Researcher: What surface of the target does the binder cover? It is an antibody Fv against ClpS, the ATP-dependent Clp protease adapter protein from Mastigocoleus.

The target sequence is: MSVETIEKRSTSRKIAPRYRVLLHNDPFNSMEYVVQVLLTTVPSLTQPQAVSIMMEAHTSGVALVITCALEHAEFYSETLKENGLTSTIEPED

The starting heavy and light chains are: VH: EVQLVESGGGLVQPGGSLRLSCAASGFTFSDFNMSWVRQAPGKGPEWVANIRPLSGSTHYVDSVKGRFTISRDNAKNSLYLQMNSLRAEDTAVYYCARARSNGPGLAYWGQGTLVTVSS VL: DIQMTQSPSSLSASVGDRVTVTCRASEFILSTLNWYQQKPGKAPKVLIYAASRLESGVPSRFSGSGSGTDFTLTISSLQPEDFATYYCQQGRSYPRTFGQGTKLEIK

Co-folded model of the target and the binder:
């Protein structure tokens, strides 16, 4: 398999539809709780990233949590909602 | 008004099959995680299976894996549970349930349909 | 599987009493805890979601508290229509699991 062939397969796998996981402003939960839920729901987030996402949702009404494959996006949004947060998903494109 | 109406329950012998249906109305069916929950006589509810709206990914309680299949038809606003290799312990009222629009939990439940597995 | 253990299994109380029901998860579930009310012959009805959030249309005498593994449902002043069985349910992992129930009976 050539380098060019490997890149096309890699690029083809990256074409799979991606979804944005959104966190909406939360007037009910403490900032600390929101950060805790983000960190326990999305393993790739660092604490500074979770704080930044929480602050953006607070100030702007909505923040991007992560962009990922549909199955993960649905799982993350479901888990955020199970913890009492407000979340939606949308296609990247 | 959200409505969920189950059907397809009945009396069946062990080893038999049944297909349950749930007709949904009053909401955009294709937006919601849908579940089957059962309740045996005198017992608490037992979550059986779910199916996510976009990916179609599913989960099952271990006791039904390989025997039950949850499915949905978004064009018909319908949820299904195909139950094969039925056992006496599958005897229960089966409820169709919809997730809350925002937040966790099963906000809407149908009236249930009774499945009796007996020789 | 996450086991949910309710206490007490049954409880007798009078109209006007303050009632507390507890639920313990076998693993940490953050606040992914729902409370349901079920009356004979009816499907369960959600009362509390996310451990402490009151479902729309549910009377304010119902409240929920707790996080992690220990959760409480409180009815501040029991009414005749509150005699029912109450179930907790975790939403942390699959399979979703319910507690065995707490039957609240009139004294």
């Amino acid at each position: 398999m050539s380098v060019e062939t490997i890149e096309k397969r890699s690029t083809s796998r990256k074409i799979a539809p991606r979804y944005r996981v959104l966190l909406h402003n939360d007037p009910f939960n403490s900032m600390e709780y929101v950060v805790q839920v983000l960190l326990t729901t999305v393993p790739s987030l660092t604490q500074p990233q979770a704080v930044s996402i929480m602050m953006e949702a607070h100030t702007s009404g909505v923040a991007l949590v992560i962009t990922c494959a549909l199955e993960h996006a649905e799982f993350y949004s479901e888990t955020l909602k199970e913890n009492g947060l407000t979340s939606t998903i949308e296609p990247e494109d | 008004e959200v409505q969920l109406v189950e059907s397809g329950g009945g009396l069946v012998q062990p080893g038999g099959s049944l297909r349950l249906s749930c007709a949904a109305s009053g909401f955009t069916f294709s937006d919601f995680n849908m579940s089957w929950v059962r309740q045996a006589p005198g017992k608490g509810p037992e979550w059986v299976a779910n199916i996510r709206p976009l990916s179609g990914s599913t989960h099952y309680v271990d006791s039904v894996k390989g025997r039950f299949t949850i499915s949905r038809d978004n064009a018909k606003n319908s949820l299904y549970l195909q139950m094969n290799s039925l056992r006496a312990e599958d005897t229960a009222v089966y409820y169709c349930a919809r997730a809350r629009s925002n937040g966790p939990g099963l906000a809407y439940w149908g009236q249930g349909t009774l499945v009796t597995v007996s020789s | 599987d996450i086991q949910m253990t309710q206490s007490p299994s049954s409880l007798s109380a009078s109209v006007g009493d303050r009632v507390t029901v507890t639920c313990r998860a076998s693993e940490f579930i953050l606040s992914t805890l729902n409370w349901y009310q079920q009356k004979p012959g009816k499907a369960p009805k959600v009362l509390i979601y996310a451990a402490s959030r009151l479902e729309s249309g549910v009377p304010s005498r119902f409240s929920g508290s707790g996080s992690g593994t220990d959760f409480t449902l409180t009815i501040s002043s029991l009414q005749p229509e509150d005699f029912a069985t109450y179930y907790c349910q975790q939403g942390r992992s699959y399979p979703r699991t319910f507690g065995q129930g707490t039957k609240l009976e009139i004294k």

Modeller: It covers a mostly helical patch and adjoining loops. One helix presents E71, E74, F75, E78, K81, E82 and N83, a largely acidic face shared by the heavy and light chains. Another presents Y33, Q36, V37 and T40 on the light chain's side. Numbering runs sequentially along each chain, without an antibody scheme. All structures and binding effects here come from computation rather than measurement.

Researcher: Taking the start as the working design, what does heavy S55L in CDR-H2 do?

Modeller: The mutant is predicted to bind far worse, and the model cannot place it reliably. Serine lies against target L70 and E71 and hydrogen-bonds to E74 through both backbone and side chain. Leucine has no hydroxyl and probably crowds this polar spot.

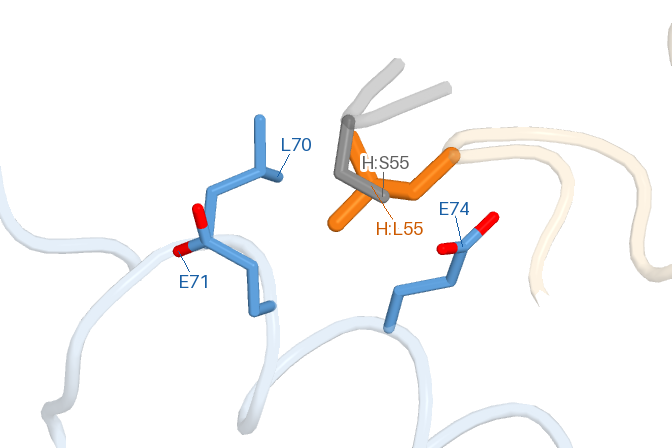
Heavy S55L beside target L70, E71 and E74, with the old side chain gray, the new one orange and the target's residues blue. Only one of the repeated predictions is pictured each time, with dashes for its possible hydrogen bonds; the description keeps to bonds found in a majority of the models.

Researcher: What about heavy L54P with light R53Y/G91N/R96L?

Modeller: The modelled interface deteriorates sharply, leaving no dependable pose. Heavy L54 touches target L70, E74 and I89, with a backbone hydrogen bond to E74 that proline could not donate. Light R53 meets F28 and bonds to the G84 backbone, light G91 grazes E82, and light R96 forms salt bridges with E78 and E82. With so much disturbed, no single substitution can be blamed.

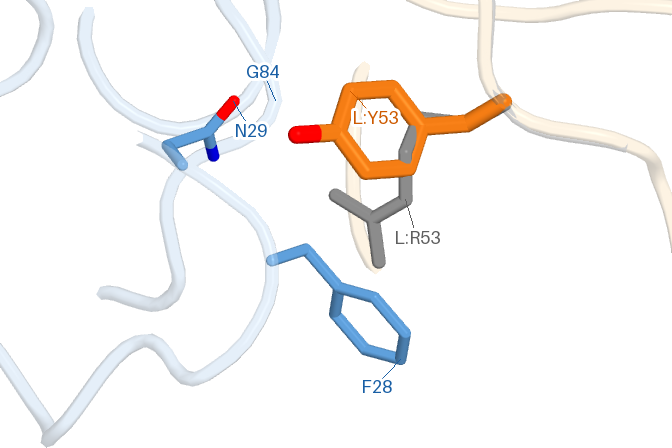
Light R53Y near target F28, N29 and G84, with the mutant laid onto the earlier design's pose.

Researcher: And heavy P53K in CDR-H2?

Modeller: The modelled interaction gets weaker. Proline only brushes target E74, whereas the lysine ends up near target K81, where like charges may repel. Light T32 gains a hydrogen bond to N83, but heavy R52 loses contact with F75 and light Y94 loses its bond to E78.

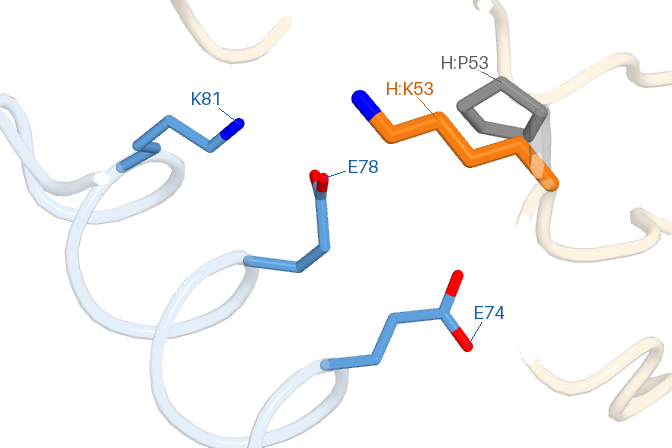
Heavy P53K with target E74, E78 and K81.

Researcher: How does heavy S55N with light A50M/R53S/Y94V fare?

Modeller: It is predicted to bind much worse, with no trustworthy placement. The substitutions replace the heavy serine bonded to target E74, the light arginine reaching F28 and G84, and the light tyrosine bonded to E78. Methionine also adds bulk where light A50 skims E82, N83 and G84. Lost bonds or crowding could each be responsible.

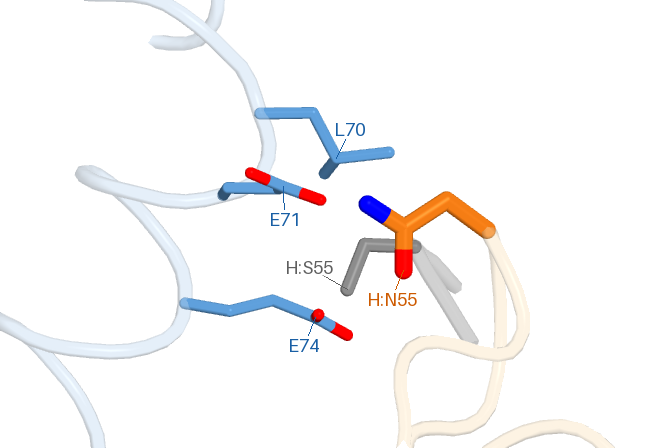
Heavy S55N near target L70, E71 and E74, with the mutant laid onto the earlier design's pose.

Researcher: What happens with light S31Y in CDR-L1?

Modeller: The modelled interface improves, and this becomes the working design. Serine touches only target Y33. Tyrosine extends to V37 and N83 too, hydrogen-bonds to Q36, and bonds through its backbone to N83. The larger side chain seems to fill available space between the helices. Nearby, light A50 settles against N83, light R53 bonds to N29 and light R92 to the T40 backbone, although heavy L54 loses its packing against E74.

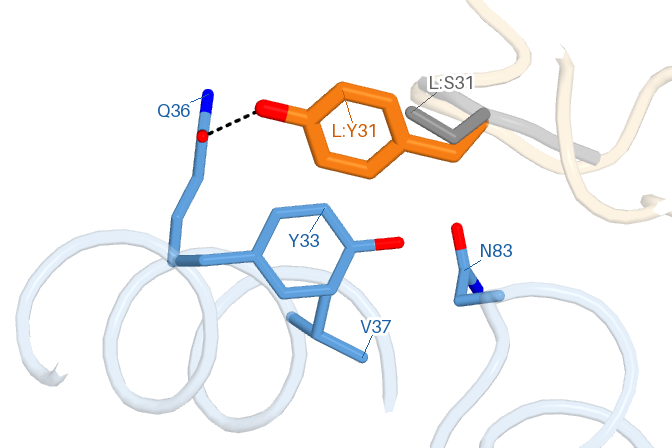
Light S31Y among target Y33, Q36, V37 and N83.

Researcher: What does light G91E in CDR-L3 do?

Modeller: The modelled interaction gets far weaker, and the pose becomes uncertain. Glycine sits at the very edge of target E82. Glutamate would bring both bulk and negative charge beside that carboxylate, and either could be the problem.

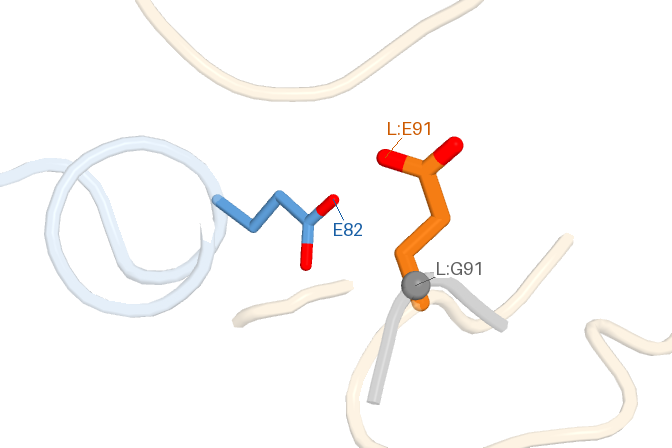
Light G91E beside target E82.

Researcher: And light R96S, in the same loop?

Modeller: That mutant is predicted to bind far worse and has no reliable pose. Arginine's long, positively charged side chain pairs with target E78 and E82. Serine is short and neutral, so it presumably leaves those acids without their partner.

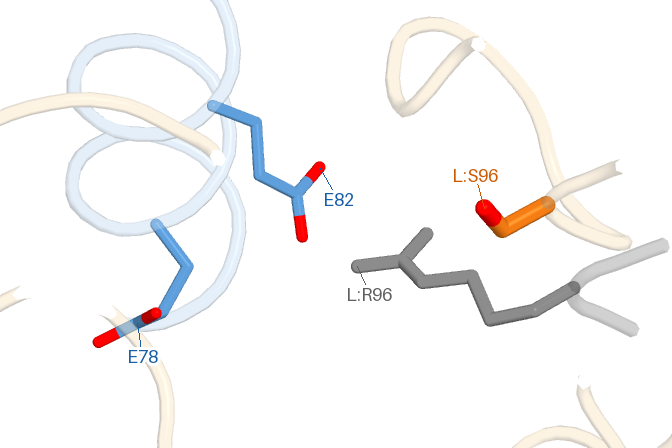
Light R96S with target E78 and E82.

Researcher: What comes of heavy N33T/S57G/G103L with light N34W?

Modeller: The modelled interface deteriorates badly, and no convincing placement emerges. In the working design, heavy N33 hydrogen-bonds to target E78 and light N34 to E82, while heavy S57 rests against E71 and heavy G103 just reaches K81. Changing polar partners while adding large side chains may spoil the fit, but the effects cannot be separated.

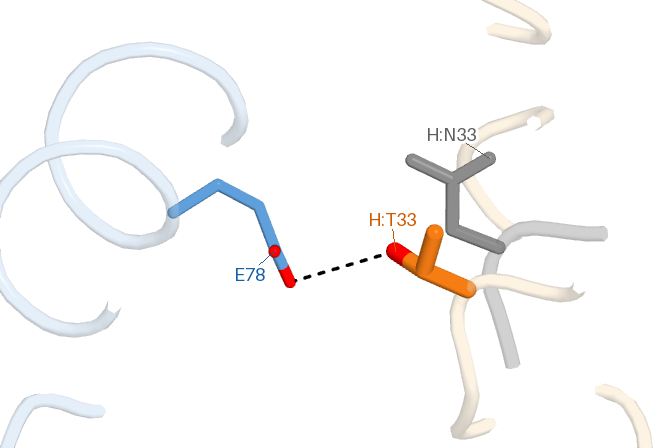
Heavy N33T near target E78.

Researcher: How about heavy R52Y/P53S/R100K with light Y31M?

Modeller: This mutant is predicted to bind better and becomes the working design. At heavy 52, tyrosine trades the salt bridge with target E78 for a hydrogen bond and lies along E74, F75 and E78. Heavy S53 barely reaches E74, like the proline, and neither residue at heavy 100 makes steady contact. Light M31 keeps Y33 and the backbone bond to N83 but gives up the tyrosine's other contacts.

Elsewhere, heavy S57 gains a bond to E71, light Y94 meets F75, and light L30 gains Y33 while losing T40. Heavy N33 loses its bond to E78. This comparison alone cannot assign the credit.

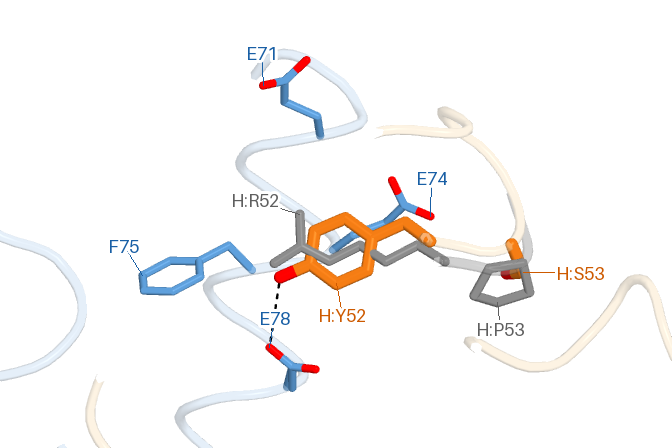
Heavy R52Y/P53S with target E71, E74, F75 and E78.

Researcher: What does light T32L in CDR-L1 do?

Modeller: The modelled interaction becomes much weaker, with no pose to rely on. Threonine nestles against target E82 and N83. Leucine is larger and wholly nonpolar, probably a poor match for a close, polar site.

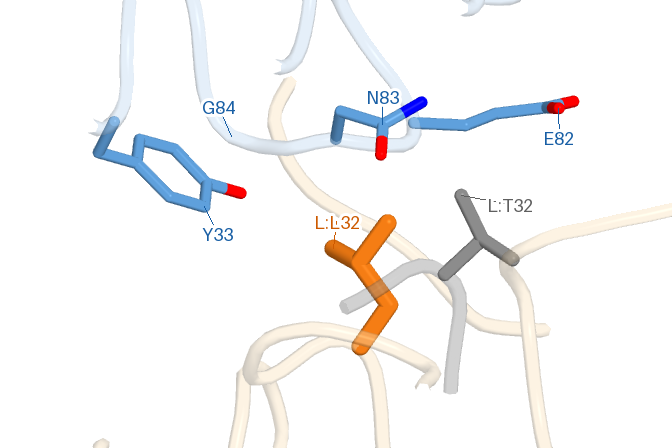
Light T32L with target Y33, E82, N83 and G84.

Researcher: And heavy P104K in CDR-H3?

Modeller: The modelled interface improves, so the lysine joins the working design. Proline touches target K81 and E82. Lysine keeps only K81, but heavy N102 gains a backbone hydrogen bond to that residue. Removing proline's constraint may let the loop settle more favorably. No new salt bridge appears, so charge pairing does not explain the gain.

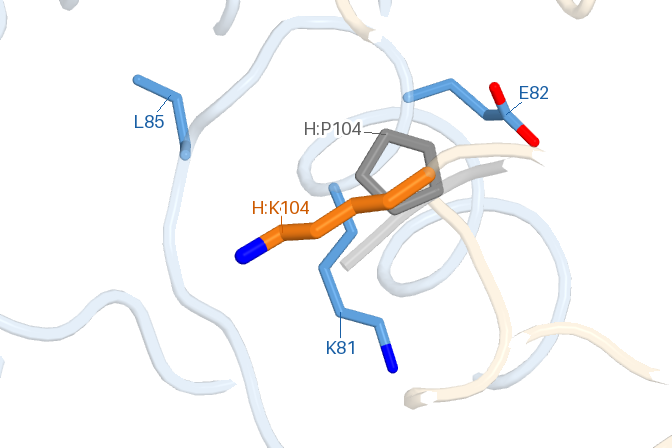
Heavy P104K near target K81, E82 and L85.

Researcher: What about heavy S101N, also in CDR-H3?

Modeller: Predicted binding is about the same, and the working design keeps serine. Both residues hydrogen-bond to target K81 through their backbone, which probably explains why this exchange of side chains matters little.

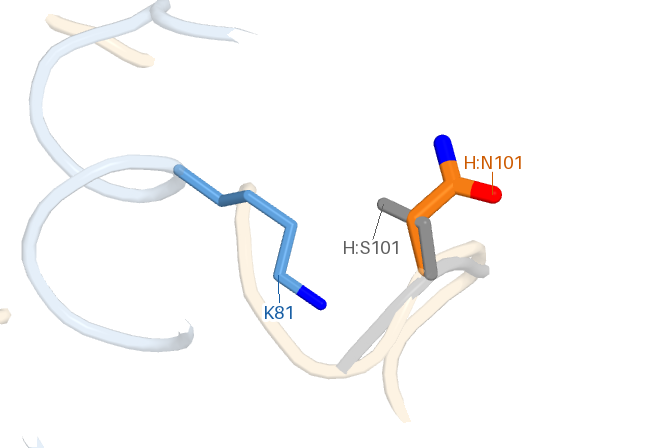
Heavy S101N beside target K81.

Researcher: How does heavy Y52F/S57E/K104G with light L30F fare?

Modeller: It is predicted to bind far worse, and its placement is unresolved. Heavy F52 lacks the hydroxyl that bonds to target E78, heavy E57 puts an acid where serine bonds to E71, and heavy G104 has no side chain to lay against K81. Light F30 enlarges a leucine fitted against Y33, Q36 and V37. Any of these could contribute.

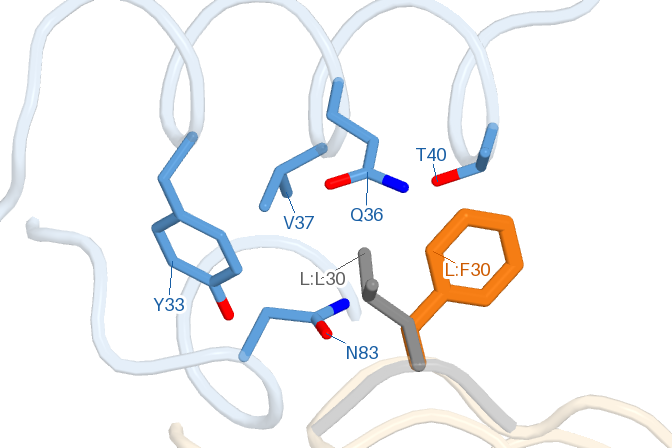
Light L30F near target Y33, Q36, V37, T40 and N83, with the mutant laid onto the earlier design's pose.

Researcher: What happens with heavy Y52D?

Modeller: The modelled interface deteriorates severely, and the model finds no credible pose. Aspartate cannot cover target E74, F75 and E78 as the ring does, and its negative charge would likely be repelled by the glutamates.

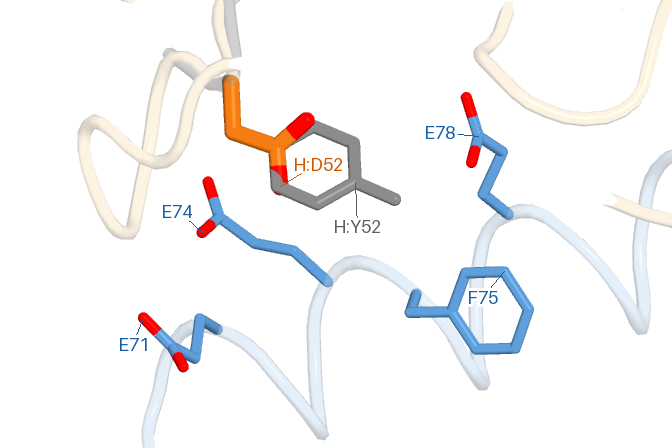
Heavy Y52D near target E71, E74, F75 and E78, with the mutant laid onto the earlier design's pose.

Researcher: And heavy Y52R, the starting residue?

Modeller: The modelled interaction gets far weaker. Arginine still touches target E74, F75 and E78, forms a salt bridge with E78, and heavy N33 regains its bond there. However, heavy S57 loses its bond to E71, and heavy S101 and K104 lose their contacts with K81. This isolates the position: in this design tyrosine is preferred, perhaps because it lets the surrounding loops seat better.

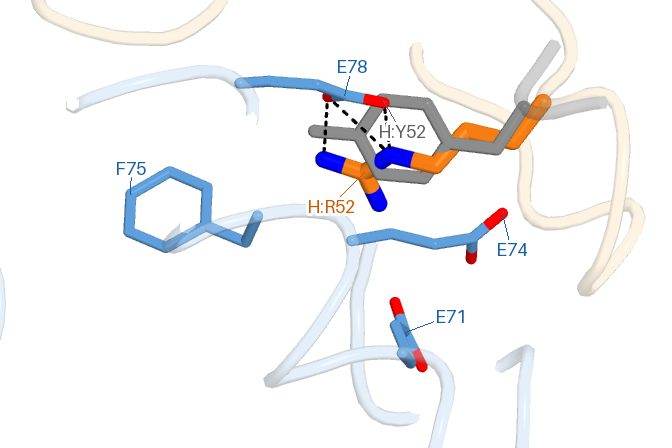
Heavy Y52R with target E71, E74, F75 and E78.

Researcher: What does light R96N do?

Modeller: The mutant is predicted to bind much worse, without a dependable pose. Asparagine can form hydrogen bonds but cannot replace the salt bridges to target E78 and E82. As with serine, polarity seems insufficient without reach and charge.

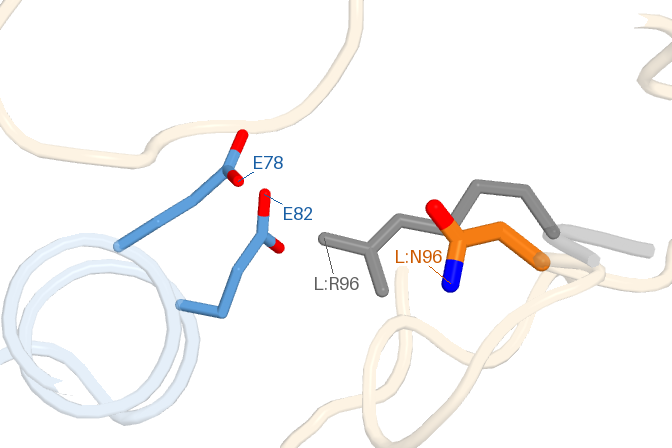
Light R96N with target E78 and E82.

Researcher: What about heavy Y52R with light I29L/Y94S/R96T?

Modeller: The modelled interface deteriorates greatly. Heavy R52 forms salt bridges with target E71 and E78 but no longer covers F75, and heavy N33 bonds to E78. Light L29, like isoleucine, only skims N83. Light S94 and T96 make no steady contact, forfeiting the tyrosine's hold on F75 and E78 and the arginine's on E78 and E82. Light M31 and A50 also lose contacts with N83, and light R92 with T40. The new salt bridges apparently cannot compensate.

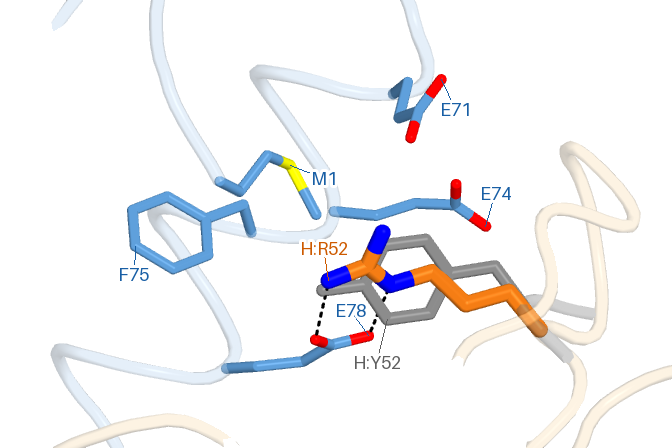
Heavy Y52R with target E71, E74, F75 and E78.

Researcher: Which design comes out best overall?

Modeller: The one carrying heavy R52Y/P53S/R100K/P104K and light S31M. It is predicted to bind far better than the start, and its modelled interface is confident.

Its sequences are: VH: EVQLVESGGGLVQPGGSLRLSCAASGFTFSDFNMSWVRQAPGKGPEWVANIYSLSGSTHYVDSVKGRFTISRDNAKNSLYLQMNSLRAEDTAVYYCARAKSNGKGLAYWGQGTLVTVSS VL: DIQMTQSPSSLSASVGDRVTVTCRASEFILMTLNWYQQKPGKAPKVLIYAASRLESGVPSRFSGSGSGTDFTLTISSLQPEDFATYYCQQGRSYPRTFGQGTKLEIK

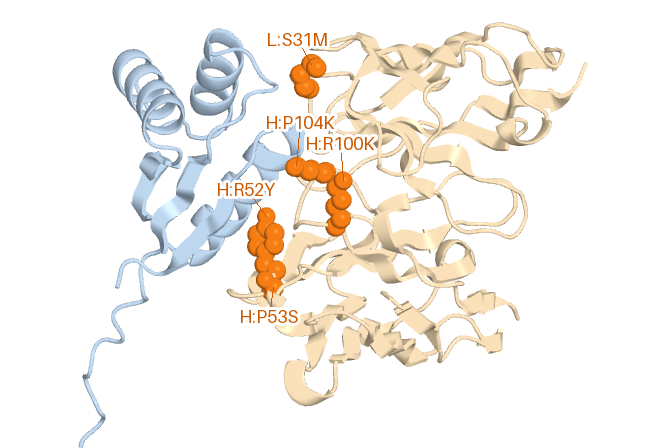
The whole final complex, with the target pale blue, the binder pale orange and side chains that differ from the start as orange spheres.

Researcher: So what does this target want from a binder?

Modeller: The predictions favor a mix of charge, aromatic packing and small polar residues along the acidic helix. They favor arginine at light 96 for target E78 and E82, and tyrosine at heavy 52 across E74, F75 and E78. Small polar side chains suit heavy 55, beside E74, and light 32, beside E82 and N83. Light Y94 and N34 and heavy L54 and S57 add support, though none is tested alone.

Near target Y33, light 31 accommodates a larger residue, tyrosine or methionine, next to light L30. At target K81, the predictions favor backbone bonds from CDR-H3, with lysine over proline at heavy 104 and either serine or asparagine at heavy 101.

They disfavor acids at heavy 52 and light 91, leucine at heavy 55 and light 32, lysine at heavy 53, and short neutral residues at light 96. Even on this acidic surface, a salt bridge is not automatically preferred to a well-fitted ring with a hydrogen bond.